# Side-chain requirements of a minibinder against chloramphenicol acetyltransferase

The binder covers a surface of bacterial chloramphenicol acetyltransferase formed largely by the C-terminal helix and neighbouring strands and loops, where hydrophobic side chains lie among basic ones. All structures and effects described here come from computation, and none has been measured experimentally.

Target sequence: MDNSFYSRDELAGLGLKSYGENVLISRFARLYSPGTIEIGSHVRIDDFCILSGTIKLGSHIHISAYCALYGKFGIVMEDYSGLSPRCTVFSATDDFSGDYLIGPMVDESLTNVTGGEVRIGRYSQLGAGCVVMPKVKIGEGVALGAMSLVLKDIDPWKIYKGIPATHHKDRSRKMLDFLR

Starting binder, 63 residues: SDQLTPEEAEETKDLIRQKAAQARATGDEDERFDLAMQIIQLIDYLNFYDDEHDADAFYDEIS

At the outset, the binder's second helix runs from target Tyr80, Phe178 and Leu179, past Arg171, to Gly145 and Ile159. Its third helix lies against target Ser172, Lys174, Met175 and Phe178. Each mutant carries one edit to the binder and is compared with the working design, the best obtained up to that point.

(1) Phe48Ile is predicted to be advantageous. In the second helix, the phenylalanine rests on target Ala143, Leu144, Gly145 and Ile159. Isoleucine touches only the last two, but the position gains backbone hydrogen bonds with target Lys161 and His168. A smaller hydrophobic group may let the main chain settle closer to these strand residues. This mutant becomes the working design.

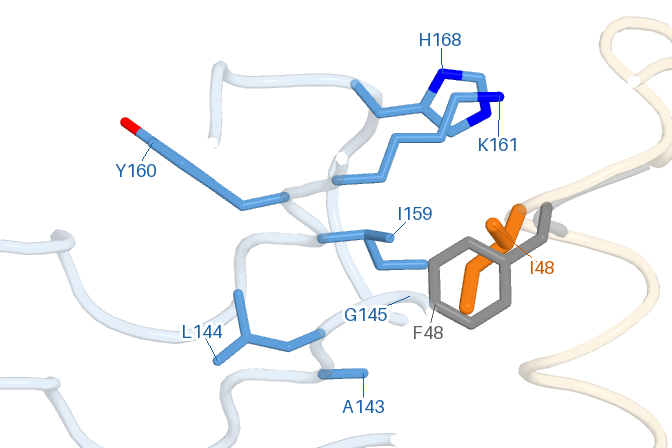
Phe48Ile near target Gly145, Ile159, Lys161 and His168, with the old side chain gray, the new one orange and target residues blue. Each close-up shows one of several predicted models, with close polar atoms joined by dashes; the description keeps to bonds found in a majority of the models.

(2) Gln22Glu leaves predicted affinity essentially unchanged. Neither residue makes a lasting target contact from this site in the first helix, so the added charge presumably finds no partner there. Gln22 is retained.

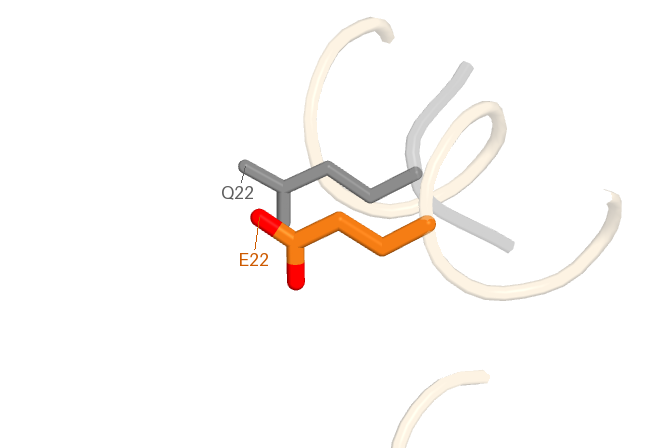
Gln22Glu, with no target residue near enough to draw.

(3) Gln41Glu is predicted to be tolerated, without gain. Although it belongs to the second helix, position 41 does not consistently engage the target as either amide or acid. The edit is not carried forward.

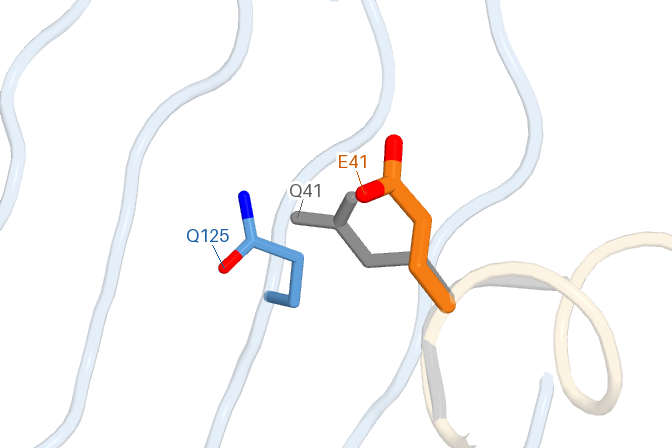
Gln41Glu beside target Gln125.

(4) With Asp56Arg, computed binding goes down sharply. The aspartate, in the third helix, hydrogen-bonds to target Ser172 and lies against Lys174, whereas the mutant cannot be placed on the target with confidence. A long, positive side chain is probably ill suited beside that lysine, and Asp56 stays.

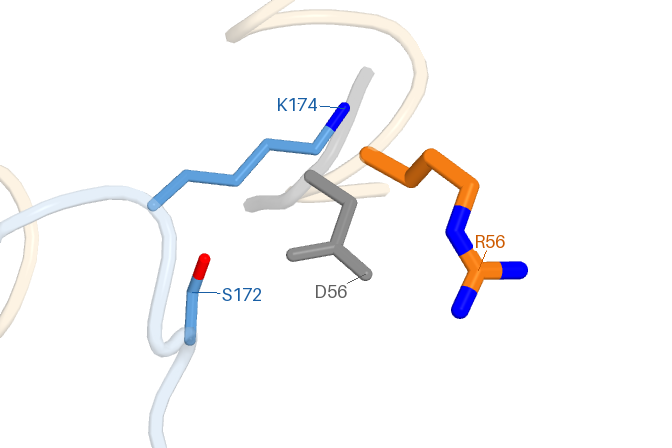
Asp56Arg laid onto the working design's pose, with target Ser172 and Lys174.

(5) Asp56Ala is predicted to destabilize the complex, though less severely. Alanine still touches target Lys174 but cannot form the hydrogen bond to Ser172. Since a small neutral residue also falls short, the carboxylate itself appears to contribute, and it is kept.

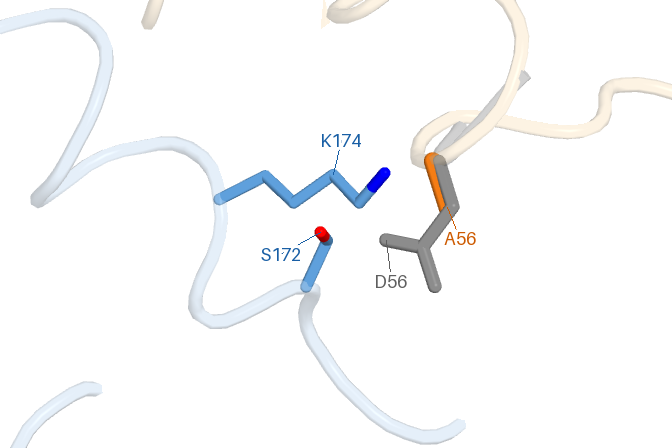
Asp56Ala next to target Ser172 and Lys174.

(6) The Ile48Asp mutant is far less likely to bind, by the model. Isoleucine packs against target Gly145 and Ile159, while aspartate yields no reliable binding mode. Pressing a charge against this nonpolar patch, away from water, is likely to be costly. Ile48 remains.

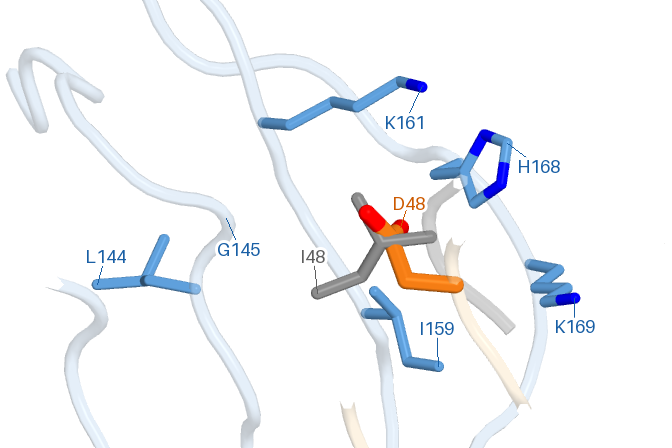
Ile48Asp among target Gly145, Ile159, Lys161 and His168.

(7) Predicted affinity falls with Ile40Phe. Both side chains reach from the second helix to target Met175, Phe178 and Leu179, so the contacts alone do not explain the loss. The rigid ring may fit this hydrophobic face less well than isoleucine, which is retained.

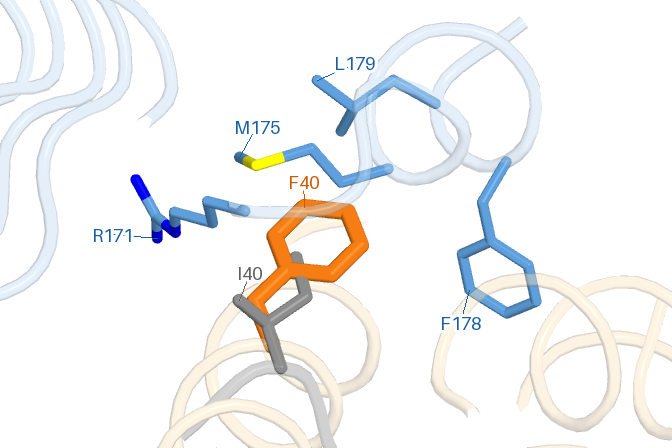
Ile40Phe against target Met175, Phe178 and Leu179.

(8) Asn47Ser is predicted to stabilize the complex. Serine gives up the asparagine's contact with target Ile159 while preserving the backbone hydrogen bonds with His168 and Lys169. No new contact accounts for the gain, but a shorter side chain may be easier to accommodate beside the target strand. The edit joins Ile48 in the working design.

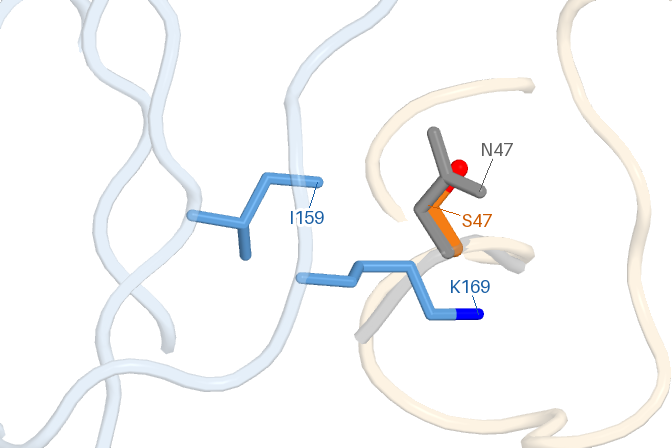
Asn47Ser near target Ile159 and Lys169.

(9) Tyr49Leu is predicted to be damaging. The tyrosine, in the second helix, hydrogen-bonds to the backbone of target Ala146, whereas leucine has no hydroxyl and makes no persistent contact. Binder Ile48 also loses its contact with target Gly145 and its bond with Lys161, although binder Phe33 gains target His60. Tyr49 thus seems to hold this part of the helix in position, and it stays.

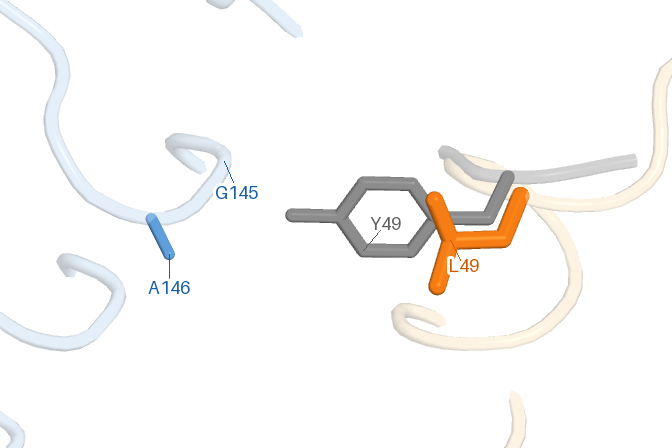
Tyr49Leu beside target Gly145 and Ala146.

(10) Computed binding hardly moves with Glu29Pro. Neither residue engages the target. Proline is probably accepted because the site lies at the start of the second helix, where its lack of an amide hydrogen costs little. The working design keeps Glu29.

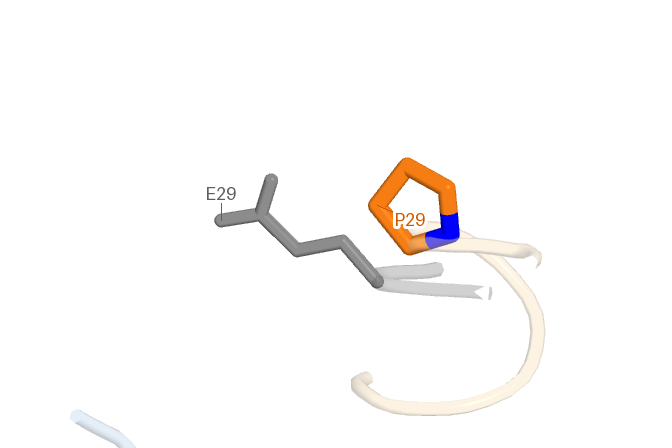
Glu29Pro, with no target residue within drawing distance.

(11) Predicted affinity rises with Ile39Phe. Both residues pack against target Phe178 from the second helix, and in the mutant binder Met37 also reaches target Leu179. The larger, aromatic side chain plausibly covers the target's ring more fully. Phe39 is carried forward with Ser47 and Ile48.

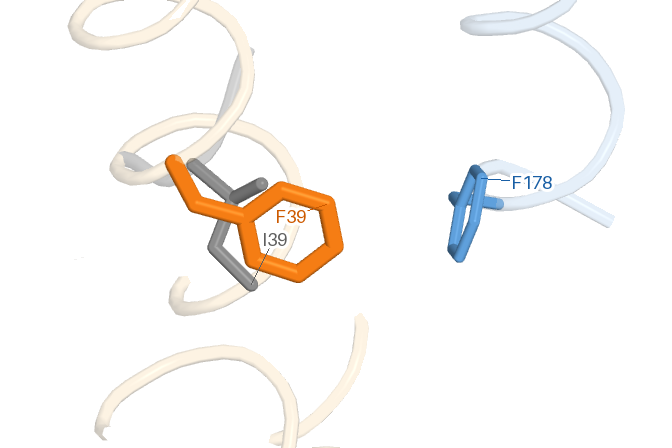
Ile39Phe against target Phe178.

(12) Asp44Pro is predicted to be severely damaging. The aspartate's salt bridge with target Arg171 gives way to a contact with Ala143. Backbone hydrogen bonds from binder Ile48 to target Lys161 and from binder Asp50 to target Lys169 also disappear, while binder Met37 gains target Tyr80. Besides removing the charge, a proline within the second helix probably distorts it. Asp44 is kept.

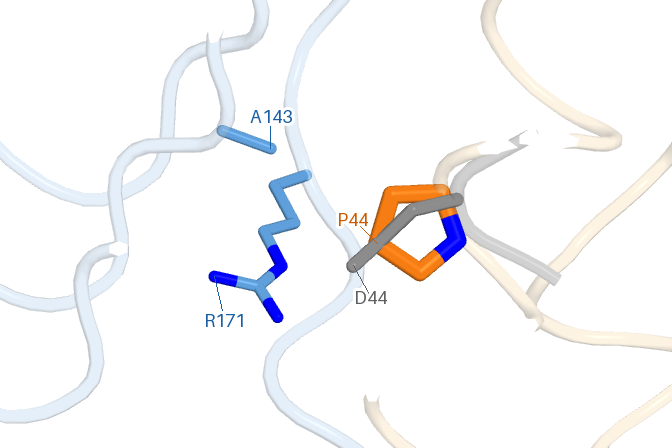
Asp44Pro near target Ala143 and Arg171.

(13) Glu31Leu makes the binder much less likely to bind, by the model. The glutamate has no stable target contact, yet the mutant lacks a dependable bound arrangement. The contacts offer no explanation, though this second-helix residue may support the binder's own fold. Glu31 remains.

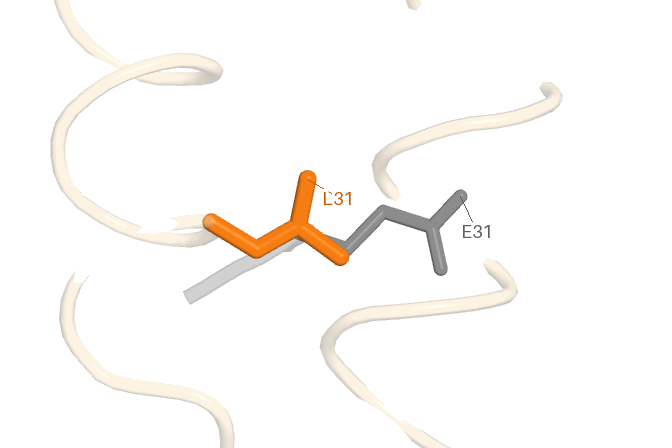
Glu31Leu, with no target residue close enough to show.

(14) Leu15Glu is predicted to be neutral. This first-helix position stays clear of the target with either a hydrophobic or a charged side chain, and the working design retains leucine.

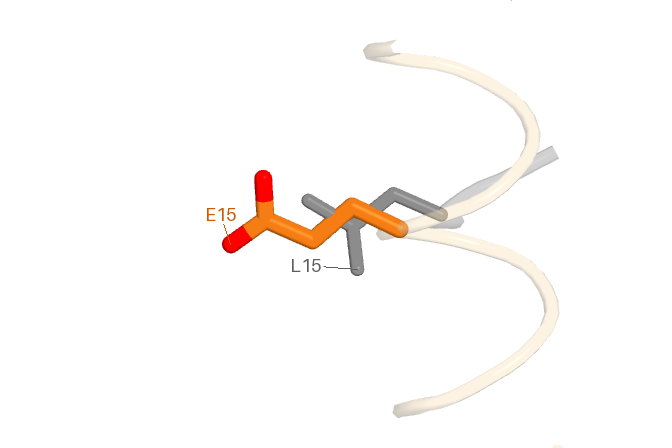
Leu15Glu, with no target residue in range of the drawing.

(15) Predicted affinity falls steeply with Asp56Ser. In place of the aspartate's contacts with target Ser172 and Lys174, there is no well-defined complex. A hydroxyl apparently cannot substitute for the carboxylate, although the contacts do not show why serine fares worse than alanine. Asp56 again stays.

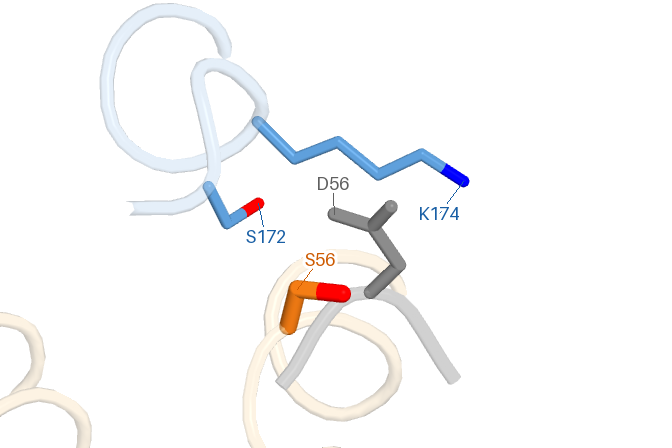
Asp56Ser superposed on the working design's pose, with target Ser172 and Lys174.

(16) Asp44Glu is predicted to destabilize the complex greatly. Glutamate preserves the salt bridge with target Arg171 and also touches Ala143. However, binder Ala36 loses target Phe178, and binder Asp50 loses its backbone bond with target Lys169. The extra methylene may displace the helix, suggesting that geometry matters here as well as charge. The edit is discarded.

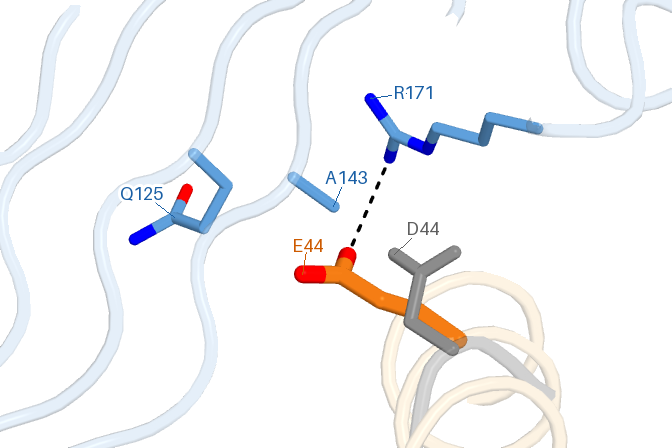
Asp44Glu among target Gln125, Ala143 and Arg171.

(17) Computed binding goes down with Gln3Ile. The glutamine, in the N-terminal loop, only grazes target Lys161. Isoleucine makes no regular contact, and neighbouring binder Asp2 loses its salt bridge to that lysine. Gln3 may help to position Asp2, and it is retained.

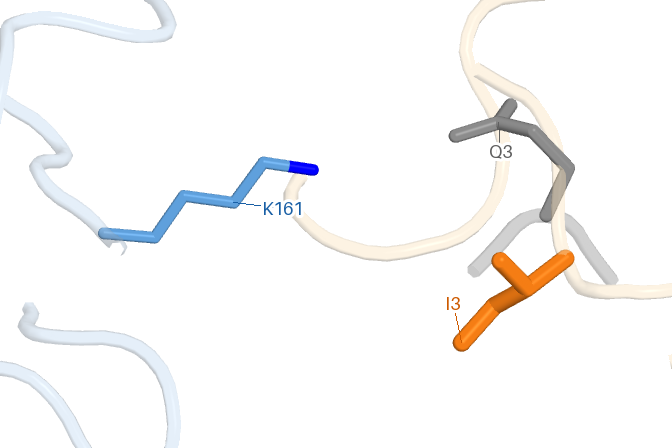
Gln3Ile near target Lys161.

The best design overall combines Ile39Phe, Asn47Ser and Phe48Ile. Its interface is modelled with confidence, and its predicted binding is far better than that of the starting binder.

Final sequence: SDQLTPEEAEETKDLIRQKAAQARATGDEDERFDLAMQFIQLIDYLSIYDDEHDADAFYDEIS

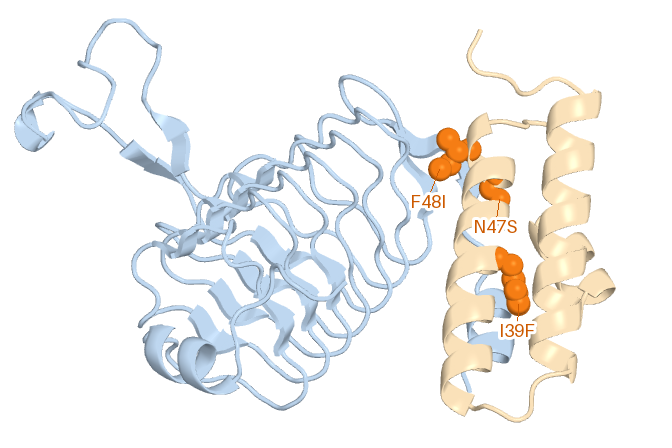
The final complex, with the target pale blue, the binder pale orange and side chains that differ from the start as orange spheres.

Against the target's C-terminal helix, the predictions favor hydrophobic side chains of particular shapes: phenylalanine at binder position 39 for target Phe178, but isoleucine at 40 for Met175 and Leu179. Binder Phe33, Ala36, Met37, Tyr59 and Ile62 extend this packing, although they are untested. Beside the target strands, the preference is for a small serine at 47 and an aliphatic isoleucine at 48, both involved in backbone hydrogen bonds, with Tyr49 reaching the backbone of target Ala146.

Around these patches, the predictions favor acidic binder residues facing basic target ones: Asp44 at Arg171, Asp56 at Ser172 and Lys174, and Asp2 at Lys161, with Gln3 kept alongside. They argue against lengthening Asp44 or replacing it with proline, removing the carboxylate at 56, placing an acid at 48 or a ring at 40, and exchanging Tyr49 for leucine. Binder positions 15, 22, 29 and 41 accept the edits tried, but the predicted cost of Glu31Leu shows that a residue without target contacts is not necessarily free to change.